# Substitutions in a helical minibinder against ribosomal protein uL23

The surface that the binder covers on large ribosomal subunit protein uL23 of Anaeromyxobacter dehalogenans is assembled from helix, strand and loop. It brings together residues from near both ends of the chain and from its middle, and mixes nonpolar side chains with charged and polar ones.

Target sequence: MNLAVQDVVKRPLITEKAERAREASRQYAFEVHRDATKIQVKQAVEKLFNVHVLDVRTAIARGKNKRVGRNVGRRPNWKKAYVTLKEGDTIALFEGT

Starting binder, 63 residues: SEAEEILRALRRYIRRIIEENPEKAEEIADYGYFMLNAARQNKRPREYVELTKARIERILEEN

Co-folded model of the target and the binder:
């Protein structure tokens, strides 16, 4: 499937685990399109953030259960990607304070 | 600067779209503010505005 660059990366993941990975290994976690391949993720991140990506790992995450009225539903499964950048490259996830 | 004005305009656009579309506000906010940060890091803010709007329009059309 051909994915436009803007559709490949959906949002950064901001969790305690993701923060540790960024600090320890320059590894950034993102939610990506379910159909995105590792190559598509690499290319999109490199183009969007003007960085060099050394490695991409992907995994399918299960959607959380949620209450919908009197019923319990589940959010759709989603794909996460862990992107490792070259030394010296960073991705700004926040505006400066 | 022109870049700062472009980014301020994009922020206002995102805020307006969120207010107008509460059912999709979380998805639009997550993506829009993420792209604002990316645009500040890069030297091509106008291109990022176009990419951001294109995705947001697609999000709005999916209903």
């Amino acid at each position: 499937m051909n994915l436009a660059v803007q559709d490949v990366v959906k949002r950064p993941l901001i969790t305690e685990k993701a923060e540790r990975a960024r600090e320890a290994s320059r590894q950034y976690a993102f939610e990506v399109h379910r159909d995105a391949t590792k190559i598509q993720v690499k290319q999109a991140v490199e183009k969007l953030f003007n960085v060099h990506v050394l490695d991409v790992r992907t995994a399918i995450a299960r959607g959380k259960n949620k209450r919908v009225g009197r019923n319990v539903g589940r959010r759709p499964n989603w794909k996460k990607a862990y992107v490792t950048l070259k030394e010296g490259d960073t991705i700004a996830l926040f505006e400066g304070t | 600067s022109e870049a700062e004005e472009i980014l301020r305009a994009l922020r206002r656009y995102i805020r307006r779209i969120i207010e107008e579309n509460p059912e999709k506000a979380e998805e639009i906010a997550d993506y829009g503010y993420f792209m604002l940060n990316a645009a500040r890091q890069n030297k091509r803010p106008r291109e990022y505005v176009e990419l951001t709007k294109a995705r947001i329009e697609r999000i709005l059309e999916e209903n």

All complexes described here are computer models, and the effects on binding are predicted from them rather than measured. Each mutant is built on and compared with the current lead, initially the starting design.

## The binder's helices and connecting loop

The first mutant, R11Y+Y31R+F34S, alters one position in binder helix 1 and two in helix 2. The starting design cannot be placed reliably on the target, so the original residues have no assignable partners. Predicted binding is reduced. The mutant's placement is also uncertain, and no single substitution can be blamed.

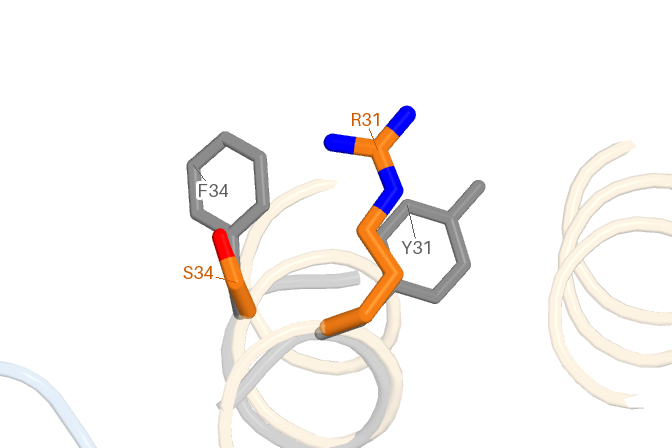
F34S and Y31R, with the old binder laid onto the new pose, old side chains gray and new ones orange; target residues, blue in close-ups, are too distant to appear. The close-ups each come from a single predicted structure, whose polar contacts are dashed; the description keeps to bonds found in a majority of the models.

R55N exchanges a long cationic side chain in binder helix 3, with no known partner, for a short amide. The modelled interaction gets weaker. Neither model is dependable enough to show why.

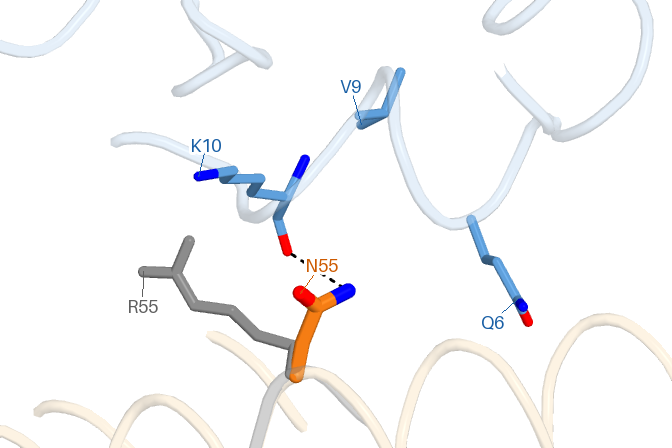
R55N near target Q6, V9 and K10, with the old binder laid onto the new pose.

Y31N removes an aromatic ring from binder helix 2, again without established contacts. This is expected to hurt. The binding mode remains unresolved.

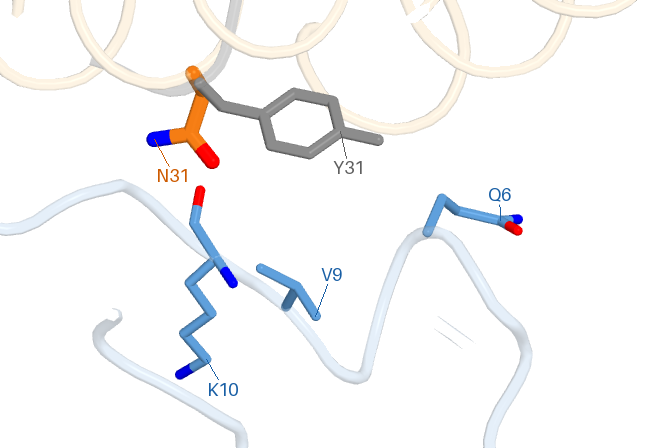
Y31N with target Q6, V9 and K10.

N37A+N42S+Y48L shortens side chains in binder helix 2, the following loop and helix 3, whose partners are likewise undefined. Predicted binding is essentially unchanged. No clear pose emerges, and the starting design remains the current lead.

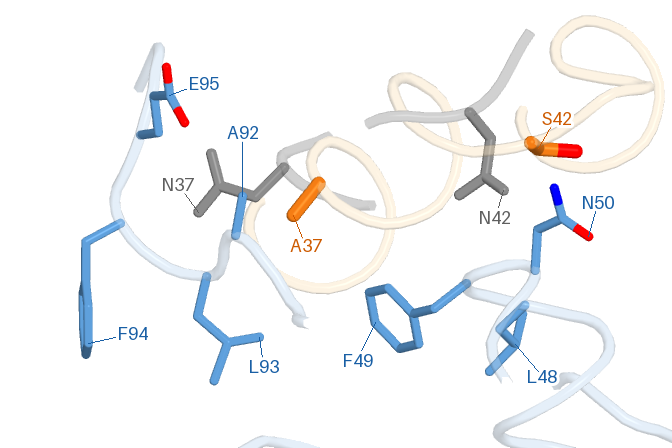
N37A and N42S with target L48, F49, N50 and A92 to E95.

D30P+F34L+N42D replaces an acid and an aromatic residue in binder helix 2 and makes the loop more acidic. The modelled interaction weakens. Proline may disturb the helix, but there are no trustworthy contacts to consult and its effect is not isolated.

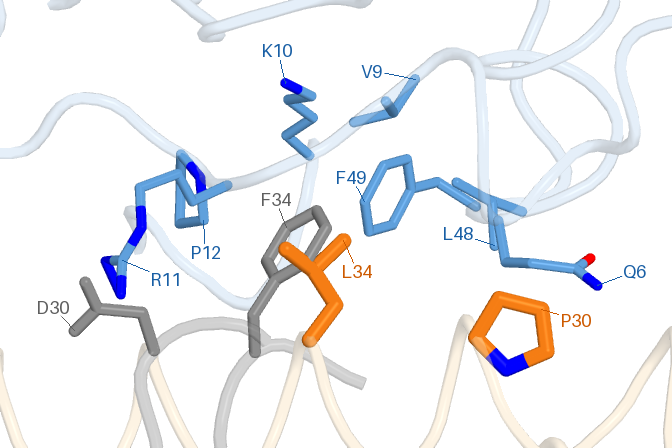
F34L and D30P with target Q6, V9 to P12, L48 and F49.

Y31E puts a carboxylate in place of the binder tyrosine. Predicted binding is reduced, and the pose is still unsettled. Since asparagine and glutamate both fare worse than tyrosine, the ring or its bulk may be useful here.

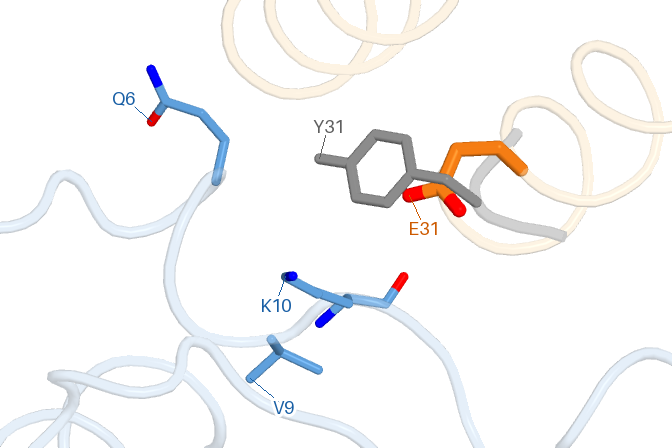
Y31E with target Q6, V9 and K10.

F34M swaps a rigid ring in binder helix 2, with no assignable contacts, for a flexible thioether chain. Predicted binding is greatly improved, and this mutant becomes the current lead. The binder now has a well-defined position, with M34 nestled against target V9, K10, R11, P12, F30 and F49. Methionine probably conforms to this patch of nonpolar groups and long side-chain stems in a way that phenylalanine cannot.

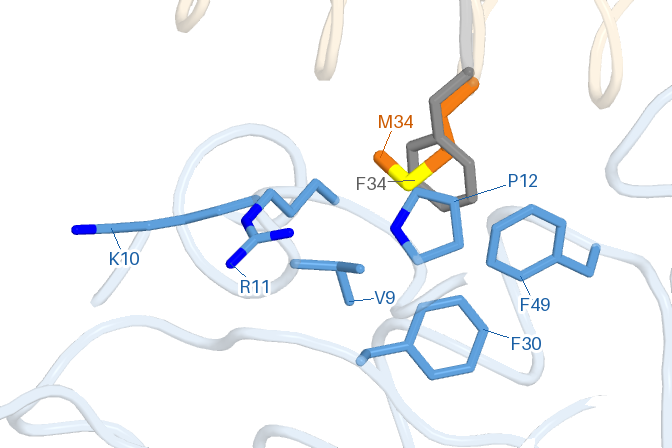
F34M with target V9, K10, R11, P12, F30 and F49.

## Helix 2, target R11 and the target's C-terminal segment

D30G deletes a binder side chain that rests against target R11. The substitution is expected to hurt. G30 only grazes target K10, R11 and P12, although binder Y31 gains packing with target Q6 and binder Q41 a hydrogen bond to the backbone of target T90. Losing an acid beside arginine is a plausible cost, as is glycine's low helix propensity.

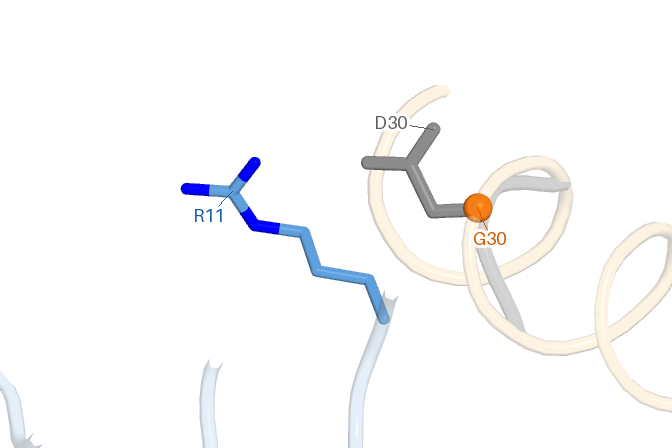
D30G with target R11.

In N37S+R40S+L51V, the outgoing binder N37 hydrogen-bonds to the backbone of target L93, R40 brushes target E95 and G96, and L51 lies against target Q6. The modelled interaction gets much weaker. S37 bonds instead to the backbone of target A92 and F94, S40 has no persistent partner, and V51 still meets target Q6. Binder A38 gains contact with target L48, but binder Y31 loses its hydrogen bond to the target Q6 backbone, and binder A54 and R55 lose packing with target Q6 and D7, respectively. This suggests a looser fit at the target's N-terminal helix, though the substitution responsible is unknown.

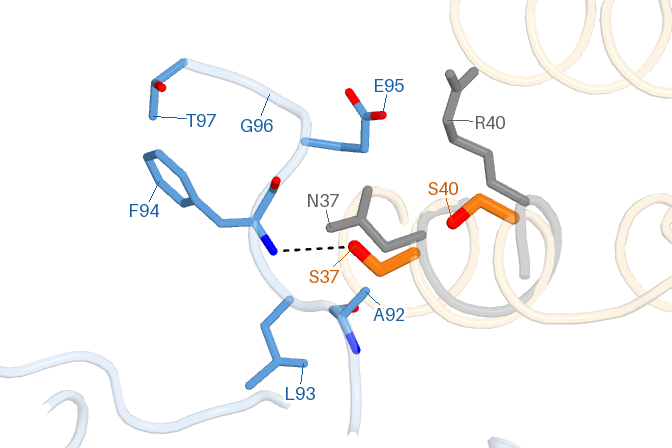
N37S and R40S with target A92 to T97.

D30Y replaces the binder aspartate lying against target R11 with a large, neutral ring. Predicted binding is reduced. Y30 still packs against the arginine, so contact alone seems insufficient; together with D30G, the result points to a role for negative charge.

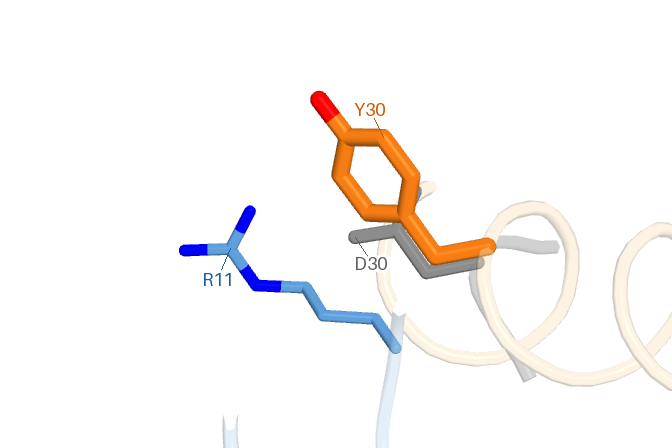
D30Y with target R11.

Y33F removes the hydroxyl from a binder helix 2 residue that has no lasting contact with the target. The modelled interaction gets stronger, and the substitution joins F34M in the current lead. F33 also lacks a steady partner in this model. Elsewhere, binder Q41 gains hydrogen bonds to the backbone of target F49 and T90, and binder L51 reaches target V5. The benefit may therefore be indirect, through a shift in how the helices sit.

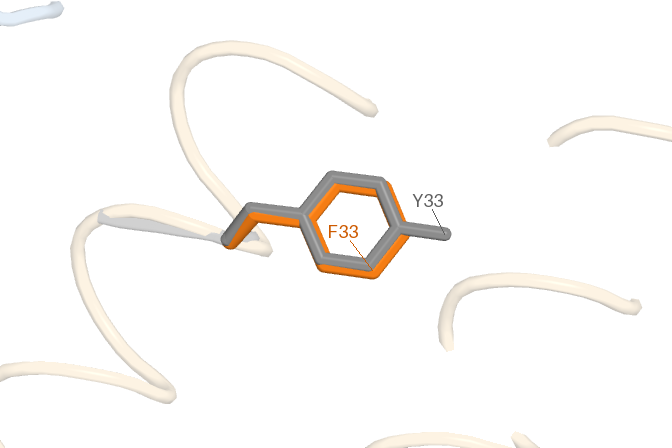
Y33F, with no target residue near enough to be drawn.

## Helices 2 and 3 and the target's helical segments

N37A+N42S+E61R alters binder N37, which at this stage lies against target E95, binder N42, which hydrogen-bonds to the backbone of target L48, and binder E61, which has no stable partner. The combination is expected to help, and all three substitutions pass into the current lead. A37 lightly touches target A92 and F94, while S42 and R61 make no sustained contact. Binder R15 gains a hydrogen bond to the backbone of target T97, binder Q41 trades its backbone hydrogen bonds for packing against target A92, and the salt bridge from binder E47 to target K47 disappears.

These exchanges do not clearly explain the gain, although alanine may stabilize helix 2. N37A and N42S were part of a neutral mutant earlier, but both the background and the third substitution differed, so E61R cannot be given the credit.

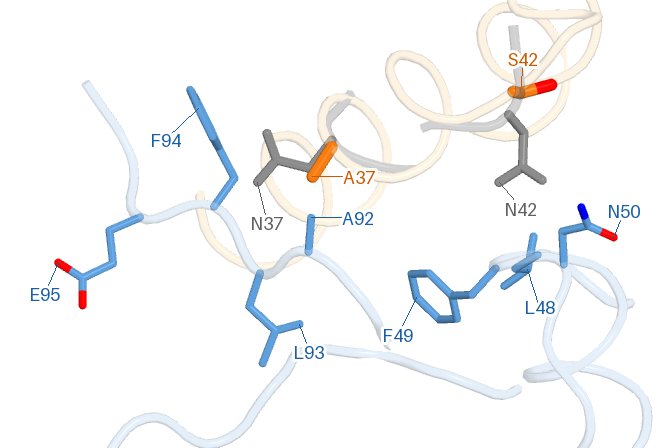
N37A and N42S with target L48, F49, N50 and A92 to E95.

R15S+M34E+Y48L touches every binder helix. Beforehand, R15 bonds to the backbone of target T97, M34 occupies the patch around target V9, P12, F30 and F49, and Y48 both packs against target L48 and bonds to its backbone. Predicted binding is sharply reduced. The binder can no longer be positioned with confidence. Placing a carboxylate in the methionine's largely nonpolar site is a likely cause, but the other substitutions may contribute.

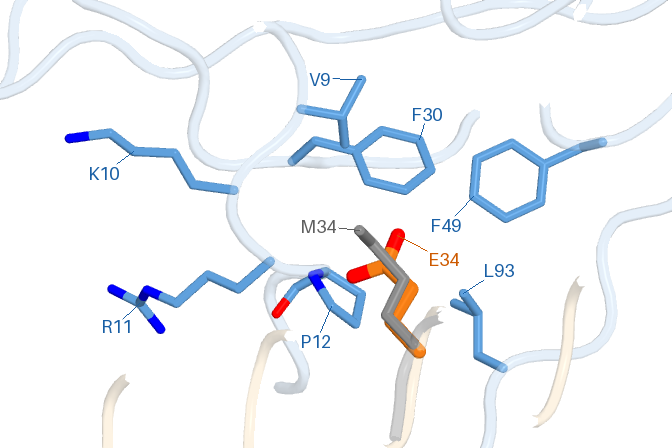
M34E, with the mutant laid onto the earlier design's pose, among target V9 to P12, F30, F49 and L93.

Y31S+A38Y+Q41N lies along one face of binder helix 2. In the current lead, Y31 bonds to the backbone of target Q6 and leans on target K10, A38 meets target F49, and Q41 meets target A92. The modelled interaction becomes far weaker, and no reliable pose remains. Tyrosine may be too large for the space at position 38, and losing the Y31 ring would fit the earlier single mutants, but these effects cannot be separated.

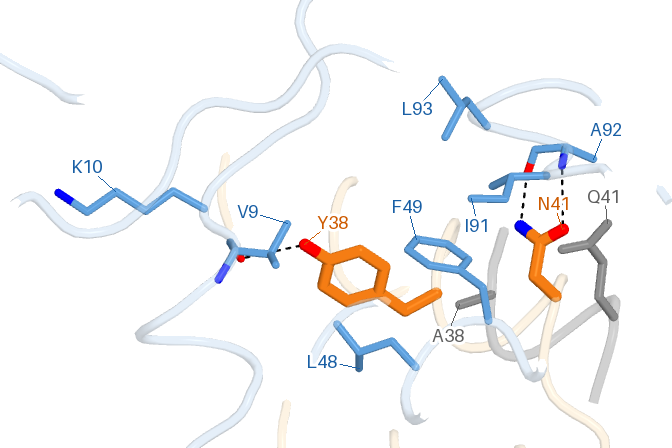
Q41N and A38Y with target V9, K10, L48, F49 and I91 to L93.

D30E lengthens the binder acid that rests against target R11 by one methylene group. Predicted binding is about the same, and the current lead keeps aspartate. E30 retains the packing and adds a salt bridge to target R11. Given the glycine and tyrosine results, a nearby negative charge may be what matters, with little further gain from a direct ion pair.

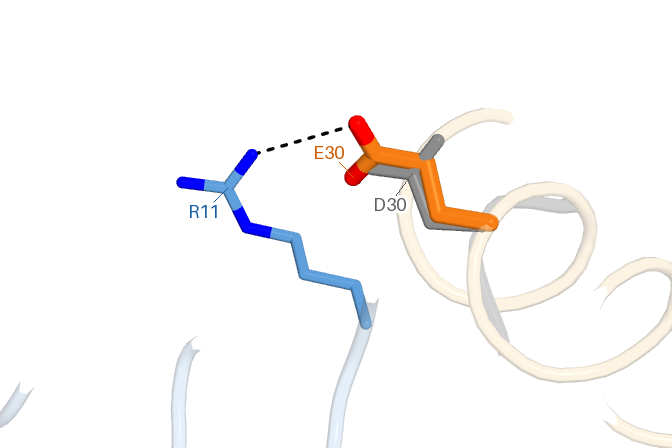
D30E with target R11.

A54H introduces an imidazole where a small residue of binder helix 3 sits against target Q6. This is expected to hurt. H54 hydrogen-bonds to target Q6, binder Q41 bonds to the backbone of target F49 and T90, and binder Y48 to that of target K47. However, binder Q41, L51 and R55 lose packing with target A92, V5 and Q6, respectively. The larger side chain probably disturbs a close fit, at a cost that the new hydrogen bonds do not repay.

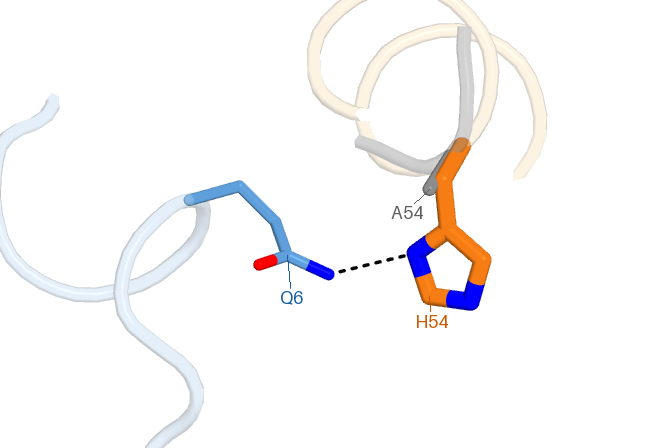
A54H with target Q6.

## The whole interface

The best design overall carries Y33F+F34M+N37A+N42S+E61R. Its predicted binding is far better than that of the starting design, and its interface is modelled with confidence.

Final sequence: SEAEEILRALRRYIRRIIEENPEKAEEIADYGFMMLAAARQSKRPREYVELTKARIERILREN

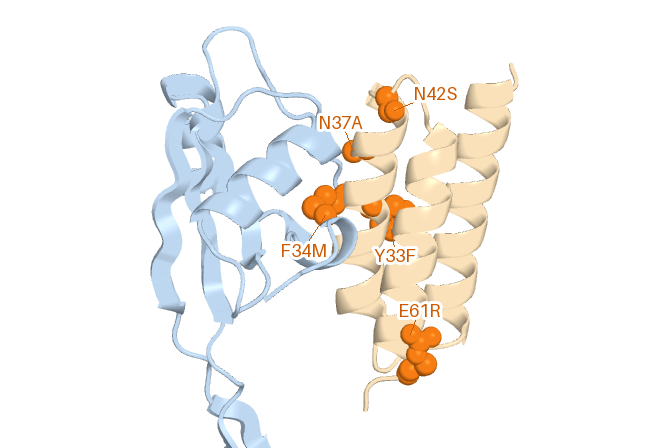
The final complex, with the target pale blue, the binder pale orange and the side chains that differ from the start shown as orange spheres.

The predictions favor an interface centred on binder helix 2, with a flexible, nonpolar methionine at position 34 against target V9 to P12, F30 and F49. Beside it they favor tyrosine at position 31, reaching target Q6 and K10, and either acidic residue at position 30, next to target R11. Phenylalanine is preferred to tyrosine at position 33, and in the final model it contacts target G96. Binder M35, A38 and Q41 extend this face over target L48, F49 and A92, respectively, although none is varied alone. Binder A37, S42 and R61 are supported only as a set.

Binder helix 3 covers the target's helical segments. Its L51 lies against target V5 and Q6, with a small residue favored beside it at position 54. Binder R55 and R58 form salt bridges with target D7, even though R55 also lies near the like charge of target K10. Binder Y48 packs against target L48 and bonds to its backbone, while R15 in binder helix 1 bonds to the backbone of target T97.

The predictions disfavor glycine or tyrosine at binder position 30, smaller polar residues at 31, and the bulk of histidine at 54. Combined mutants suggest, less securely, avoiding charge at 34, a large ring at 38, and the joint shortening of 37, 40 and 51. On this surface, close packing appears to be a better guide to predicted binding than an extra hydrogen bond or salt bridge.